The target is an anti-anti-sigma factor from Streptomycetaceae.

Target sequence: MPTPNADRPLRITTLTTPTPARVLHLAGEADYTSHHQLRMALAAALHDRPPLLVLDLSDLEFCDSTFLAELFRARSKAPGVPLVLATPGPQVRRLLDITGADQILTVTDSVPAAIEHHVMHIPEQHKHSTGDQLEP

Starting nanobody, numbered sequentially along the chain: QVQLVESGGGLVQPGGSLRLSCAASGSISSIAIMGWYRQAPGEQRESVASMIVFGITNYADSVKGRFTISRDNAKNTVALQMNSLKPEDTAVYYCHALLYTRRGDYDYWGQGTQVTVSS

Co-folded model of the target and the binder:
């Protein structure tokens, strides 16, 4: 029998902000059935190489490993554009934790924090932090 | 639900090589981690190598540089190339998958395949 949450399709909206950062709001569920939609939205958001792409995950109720695969694919296609995950809920945080993806992807508690984090870290000049960043 | 079928075990001399393979079927889109564990008689099952869905790998210290895990997402298989085998590598090797689903996290195991390294 289907669950009550089976009818929560992925919805992706570009948010208008006063900054040059590109913000996508994701709502509903992101799984293998929606991977094509997500792939196309990420490609469109990265097409003109914004200085920052933020995914607002505050209304994303579920994601599976195909969501992570699409994020890493998009990151590799636009390596000069920082990708930040803002406001993941408990289920999404669990996936990031068990996979260790939170050690690779930047996660913040809000969209403003994501923008603030980017301003404090100059990505084209900071070559030491991505490959050699060590815990202690 | 996921089913894991292993192959490739056997008897080899020290210094030899074997390639283990594990085919996954079923709800494979939910697989977040695949890997290999091993268990020698009288010992606890230990992690040997694992790979998360986007290619990050982890290895036990005892096998680093000798074993290589690889995954073919199109065929939903994971393989363990084992080189420079030593008698201490003798064990039953189990394929493992961690699934992440709406209902929770689930571990699935293969039936195991025997690897014996002996003169």
């Amino acid at each position: 029998m289907p669950t009550p949450n089976a009818d929560r399709p992925l919805r992706i909206t570009t948010l208008t902000t006063p900054t040059p950062a590109r913000v996508l709001h994701l709502a509903g569920e992101a799984d293998y059935t929606s991977h094509h939609q997500l792939r196309m939205a990420l490609a469109a958001a990265l097409h003109d190489r914004p200085p920052l792409l933020v995914l607002d995950l505050s209304d994303l109720e579920f994601c599976d490993s195909t969501f992570l695969a699409e994020l890493f694919r998009a990151r590799s296609k636009a390596p000069g554009v920082p990708l930040v995950l803002a406001t993941p809920g408990p289920q999404v945080r669990r996936l990031l934790d068990i996979t260790g993806a939170d050690q690779i992807l930047t996660v913040t508690d809000s969209v403003p924090a994501a923008i603030e984090h980017h301003v404090m870290h100059i990505p084209e000049q900071h070559k030491h932090s991505t490959g050699d960043q060590l815990e202690p | 639900q996921v089913q894991l079928v292993e192959s490739g075990g056997g008897l080899v001399q020290p210094g030899g090589s074997l390639r283990l393979s594990c085919a996954a079927s079923g709800s494979i889109s939910s697989i977040a981690i695949m890997g290999w564990y091993r268990q020698a008689p009288g010992e606890q099952r230990e992690s040997v190598a694992s790979m998360i869905v986007f290619g990050i790998t982890n290895y036990a210290d005892s096998v680093k540089g000798r074993f290589t895990i690889s995954r073919d997402n199109a065929k939903n298989t994971v393989a363990l190339q084992m080189n420079s085998l030593k008698p201490e590598d003798t064990a039953v090797y189990y394929c493992h998958a961690l699934l992440y689903t709406r209902r929770g996290d689930y571990d699935y195991w293969g039936q195991g395949t025997q690897v014996t390294v002996s003169s």

Every structure and binding effect described here is a computed prediction, not a measurement.

## Design 1: I33A and Y100Q

Q: What do I33A in CDR1 and Y100Q in CDR3 do together?

A: The design ranks far worse than the starting nanobody, our first baseline, and cannot be placed reliably on the target. Binder I33 only grazes target I98, but Y100 lies against target F62, Q91, R94, L95 and I98 and hydrogen-bonds to Q91. Losing that broad aromatic surface is the likelier cause, though the pair cannot be separated.

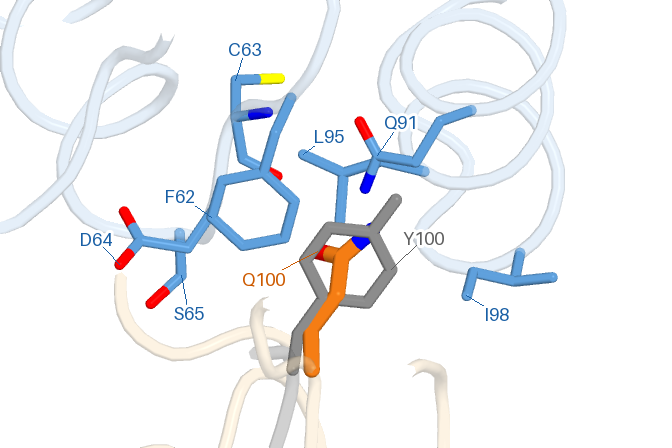
Y100Q near target F62, Q91, L95 and I98, with the old side chain in gray, the new one in orange and target residues in blue. Throughout, dashed lines are the polar contacts of just the one model drawn; a bond that most other predictions lack is treated as absent in the text.

## Design 2: V53P and R102F

Q: How does V53P in CDR2 fare alongside R102F in CDR3?

A: The pair comes out far behind in the prediction, with no dependable binding mode. In the baseline, binder R102 forms salt bridges with target E29 and D31 and rests on F62, while V53 brushes target S65. Phenylalanine cannot pair with acids, and proline restricts the backbone, so either could be responsible.

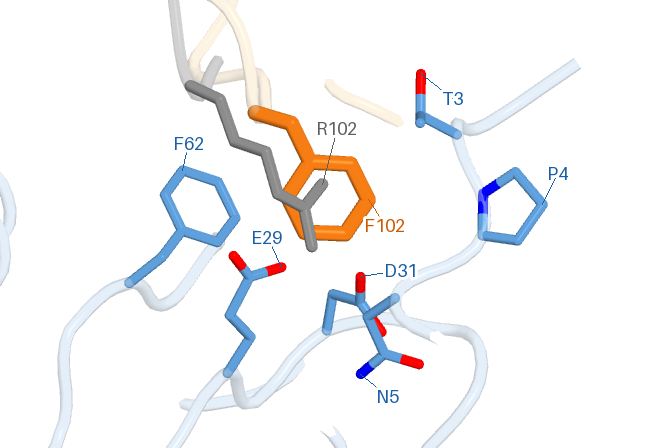
R102F beside target E29, D31 and F62.

## Design 3: T101V

Q: What happens with T101V in CDR3?

A: It ranks worse, and its placement becomes uncertain. Binder T101 makes only slight contact with target F62, which does not explain the drop. Valine has a similar shape but no hydroxyl, so that group may help support the loop.

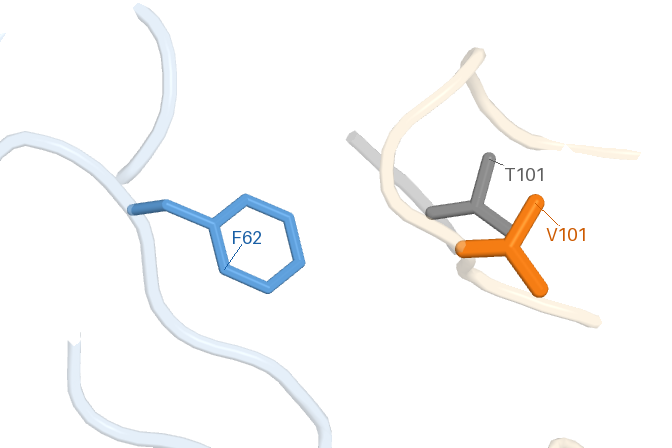
T101V next to target F62.

## Design 4: I31T

Q: Where does I31T in CDR1 land?

A: It lands behind the baseline, without a trustworthy predicted complex. Binder I31 hydrogen-bonds to target S65 through its backbone, which threonine could also do. The larger, nonpolar isoleucine may help hold that backbone in position.

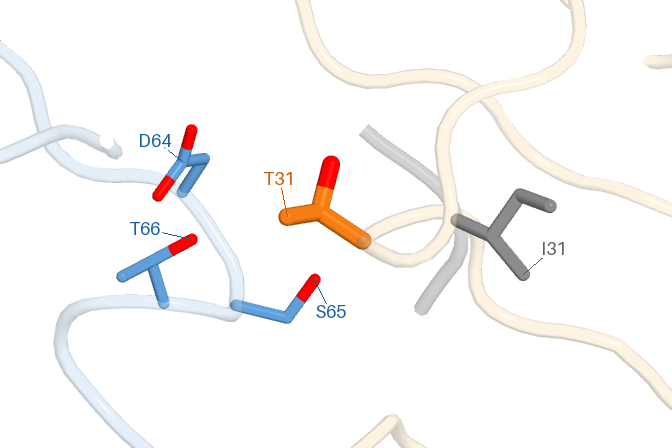
I31T near target D64, S65 and T66.

## Design 5: I56V

Q: What is the effect of I56V in CDR2?

A: The ranking is about level, so I56 stays. Both side chains sit against target I104. Valine is one carbon smaller but still branched and hydrophobic, which appears sufficient for this contact.

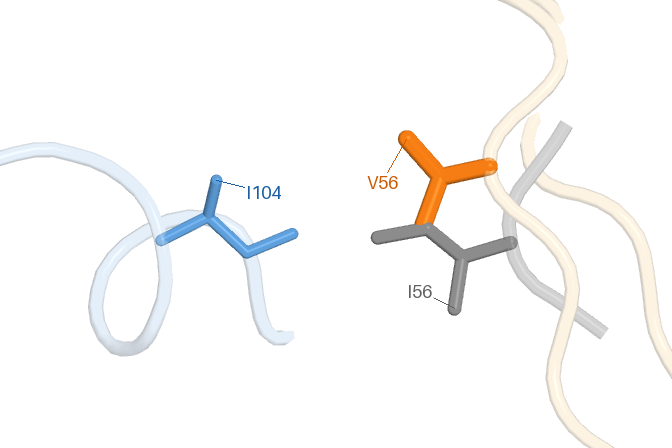
I56V beside target I104.

## Design 6: S30T and R102D

Q: How do S30T in CDR1 and R102D in CDR3 compare with the baseline?

A: Together they rank far worse, and no clear docking emerges. Binder S30 only skims target S65, whereas R102D puts a negative charge where arginine pairs with target E29 and D31. Repulsion is a plausible cause, although S30T may contribute.

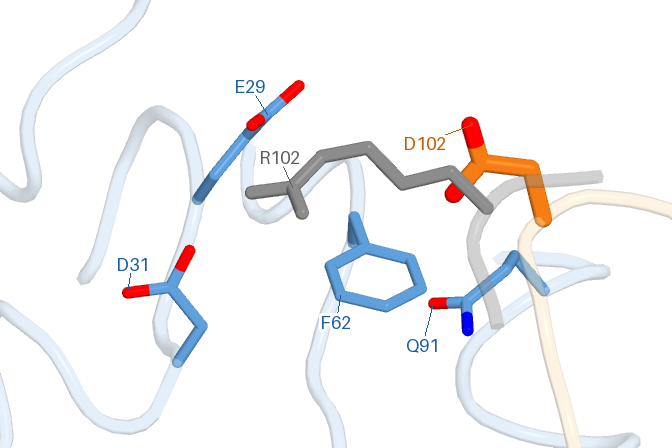
R102D, overlaid on the baseline pose, near target E29, D31 and F62.

## Design 7: V53Y

Q: What does V53Y in CDR2 do?

A: It comes out roughly even, and V53 is retained. Valine lightly touches target S65, and tyrosine adds only a glancing contact with target A69. There seems to be room for a ring here, but little for it to grip.

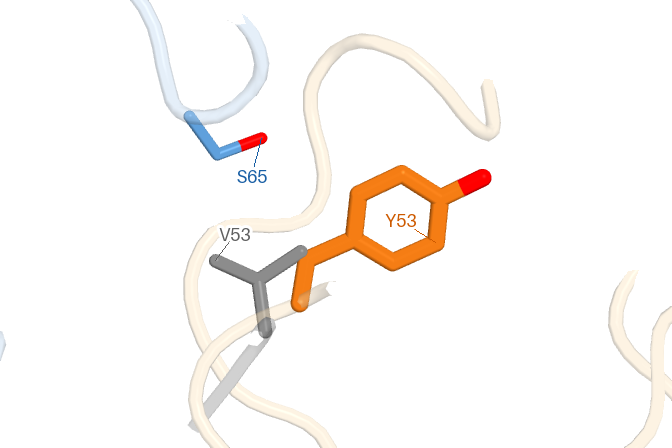
V53Y near target S65.

## Design 8: S29D

Q: How does S29D in CDR1 fare?

A: The rank is essentially unchanged, so the baseline stands. Aspartate keeps serine's contact with target Y32, while the backbone hydrogen bond to target S65 drops out. The position evidently tolerates a small, charged side chain.

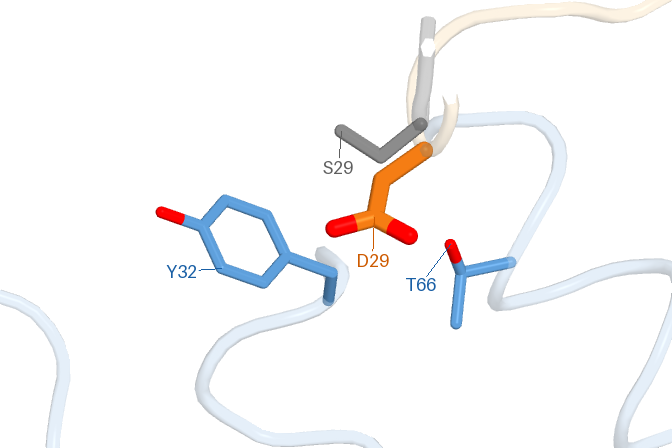
S29D beside target Y32 and T66.

## Design 9: I33F and L98A

Q: What comes of combining I33F in CDR1 with L98A in CDR3?

A: The combination falls far behind in the prediction and finds no convincing position on the target. Binder I33 and L98 both graze target I98. Such light contacts hardly explain the loss, but enlarging one residue while shrinking the other may disturb how the loops fit together.

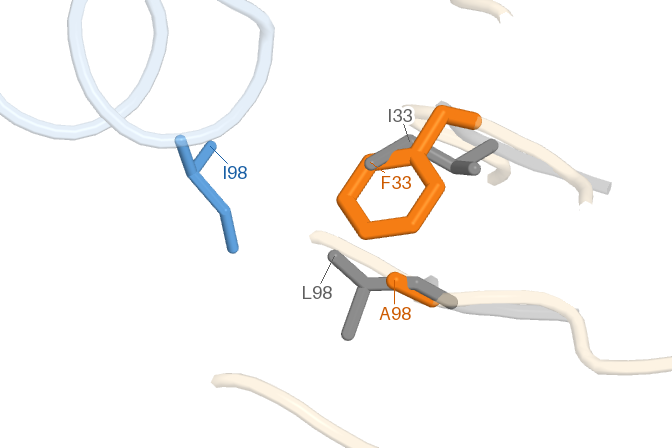
I33F and L98A around target I98.

## Design 10: I52F

Q: What happens with I52F in CDR2?

A: This design ranks worse, and its binding mode is left unresolved. Binder I52 nestles against target T99. A rigid phenyl ring may be too bulky for the space that the branched side chain fills.

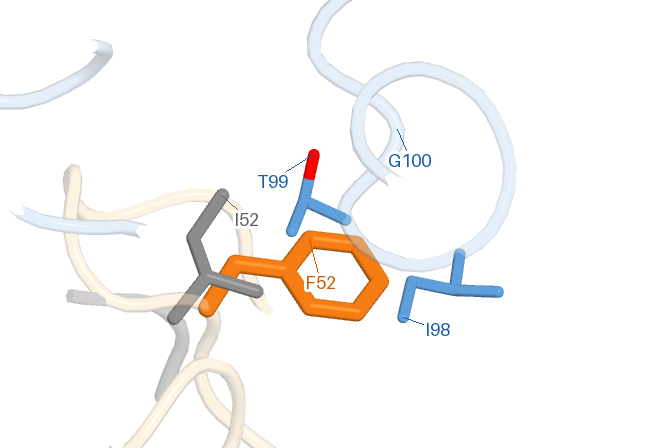
I52F near target I98, T99 and G100.

## Design 11: S29H

Q: What is the effect of S29H in CDR1?

A: It comes out ahead in the prediction and becomes the baseline. Histidine keeps the contact with target Y32, although the backbone hydrogen bond to target S65 is absent in this model. Its polar ring may meet the tyrosine more fully than serine does, but no new contact accounts for the gain.

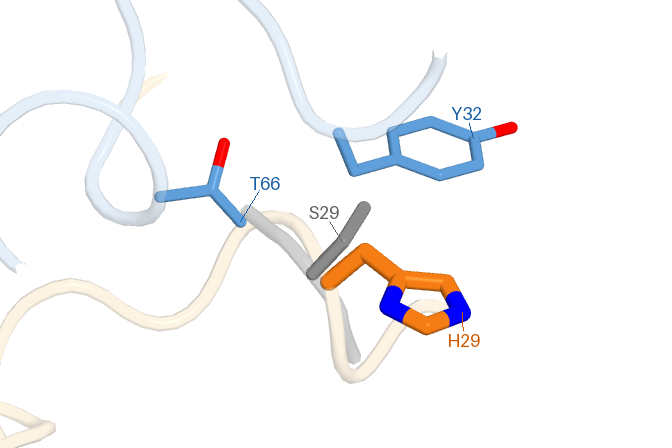
S29H beside target Y32 and T66.

## Design 12: H29L

Q: How does H29L in CDR1 compare with the baseline?

A: It ranks far worse, with no reliable arrangement of the two proteins. Leucine could in principle cover target Y32, as histidine does. Since serine, aspartate and histidine are all accepted, binder position 29 may need polarity more than hydrophobic bulk.

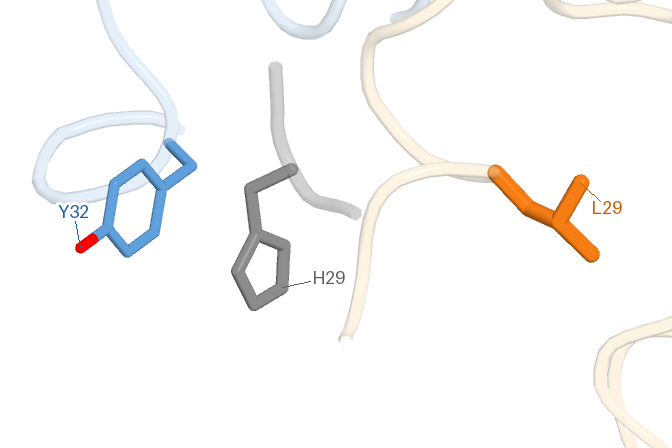
H29L, overlaid on the baseline pose, next to target Y32.

## Design 13: I31R and Y100L

Q: What do I31R in CDR1 and Y100L in CDR3 do together?

A: They rank worse, and the nanobody shifts on the target. Binder R31 keeps the backbone hydrogen bond to target S65 and reaches Y32, which binder H29 leaves. Binder L100 touches target D64 and L95, giving up tyrosine's contacts with Q91, R94 and I98.

Binder V53 picks up target A69, and R102 leans on target E29 but loses its salt bridge to D31. The new contacts apparently fail to compensate, though neither substitution can be blamed alone.

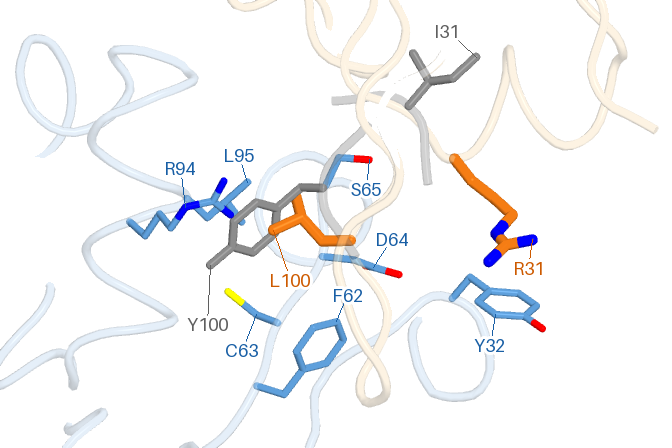
Y100L and I31R among target Y32, D64, S65, R94 and L95.

## Design 14: H29M

Q: Where does H29M in CDR1 land?

A: It ends up far behind in the prediction, and its placement is unclear. Methionine replaces the ring against target Y32 with a flexible, nonpolar chain. Together with leucine, this suggests that greasy aliphatic side chains suit the position poorly.

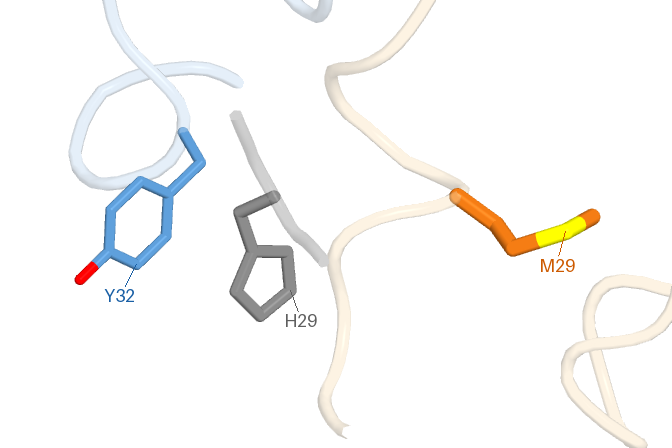
H29M, overlaid on the baseline pose, next to target Y32.

## Design 15: D105E

Q: What does D105E in CDR3 do?

A: It ranks better and is carried forward along with H29. Glutamate preserves aspartate's salt bridge with target R94 and also lies against that residue. The extra methylene probably provides the reach to do both.

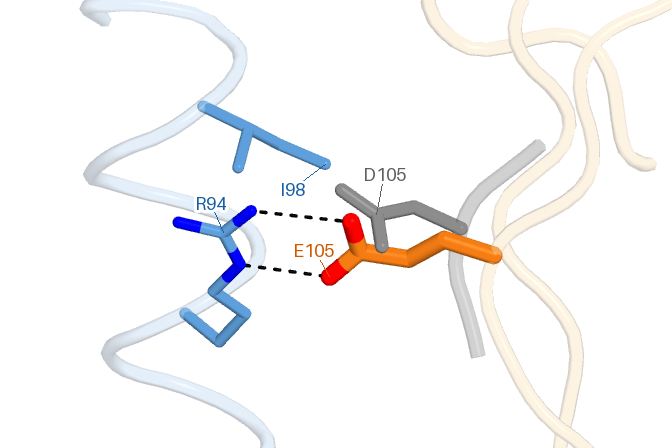
D105E near target R94 and I98.

## Design 16: S30D and G55S

Q: How does S30D in CDR1 fare alongside G55S in CDR2?

A: The pair comes out ahead in the prediction, and both substitutions join the baseline. Binder S30 brushes target S65, whereas D30 sits near the like charge of target D64, hardly an obvious benefit. S55 lightly touches target F72, where glycine has no consistent contact.

Elsewhere, binder I33 settles against target T99, and V53 against target L68 and A69. Binder F54 leaves target L68 and F72, and Y100 leaves target F62. This repacking may explain the gain, but neither substitution can claim it individually.

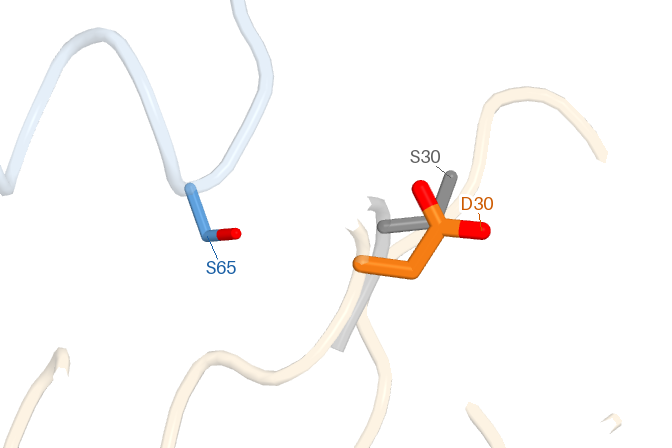
S30D near target S65.

## Design 17: A32V

Q: What happens with A32V in CDR1?

A: The design ranks worse, so A32 stays. Alanine just reaches target S65, L95 and T99, and valine presses more closely against the same residues. More contact need not help, and the branched side chain may crowd a tight space.

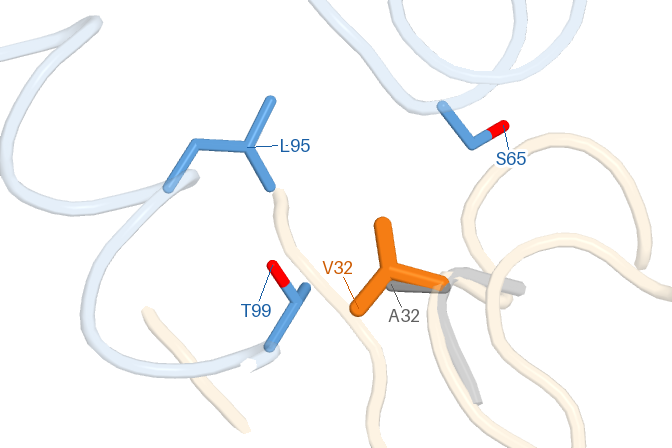
A32V among target S65, L95 and T99.

## Design 18: A32G

Q: What is the effect of A32G in CDR1?

A: It comes out behind in the prediction. Glycine gives up alanine's light contacts with target L95 and T99. The backbones of binder G32 and D30 now hydrogen-bond to target S65, while that of H29, bonded in the current baseline, lets go. Removing the methyl may leave a gap or loosen the loop, making alanine the best fit of the sizes tried.

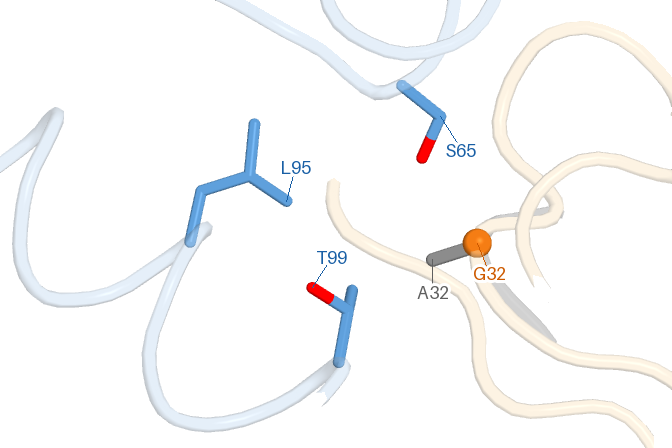
A32G among target S65, L95 and T99.

## The final design

Design 16 is the best overall. It carries S29H, S30D, G55S and D105E, ranks far better than the start, and has a confidently predicted interface.

Final sequence: QVQLVESGGGLVQPGGSLRLSCAASGSIHDIAIMGWYRQAPGEQRESVASMIVFSITNYADSVKGRFTISRDNAKNTVALQMNSLKPEDTAVYYCHALLYTRRGEYDYWGQGTQVTVSS

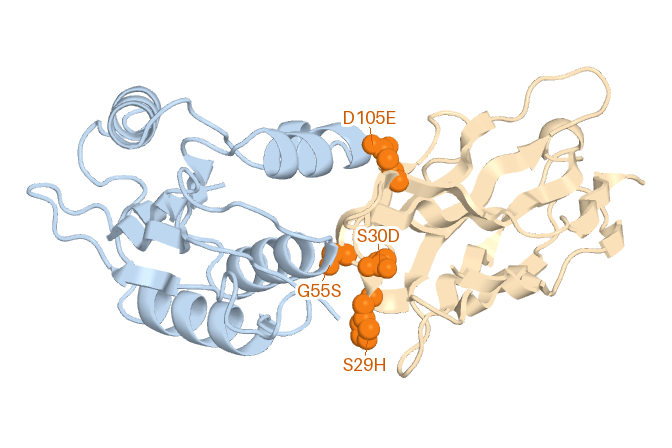
The whole final complex, with the target in pale blue, the binder in pale orange and side chains that differ from the start as orange spheres.

## What this target wants

In CDR3, the predictions favor tyrosine at 100, covering target Q91, R94, L95 and I98 and hydrogen-bonding to the Q91 backbone. They also favor arginine at 102, paired with target E29 and resting on F62 despite the nearby positive charge of target R8. Both positions were changed only in paired substitutions, so that evidence is indirect. At 105, glutamate is preferred to aspartate against target R94.

In CDR1, the preference is for histidine at 29 against target Y32, isoleucine at 31 with its backbone bonded to target S65, and alanine at 32. Aliphatic side chains supply much of the remaining interface: binder I33 and I52 meet target T99, V53 meets S65, L68, A69 and F72, I56 meets F72 and I104, and L98 meets I98. Binder D30 and S55 are supported only as a pair.

The predictions argue against leucine or methionine at 29, threonine at 31, valine or glycine at 32, phenylalanine at 52 and valine at 101. They also discourage giving up Y100 or R102, or combining I33F with L98A.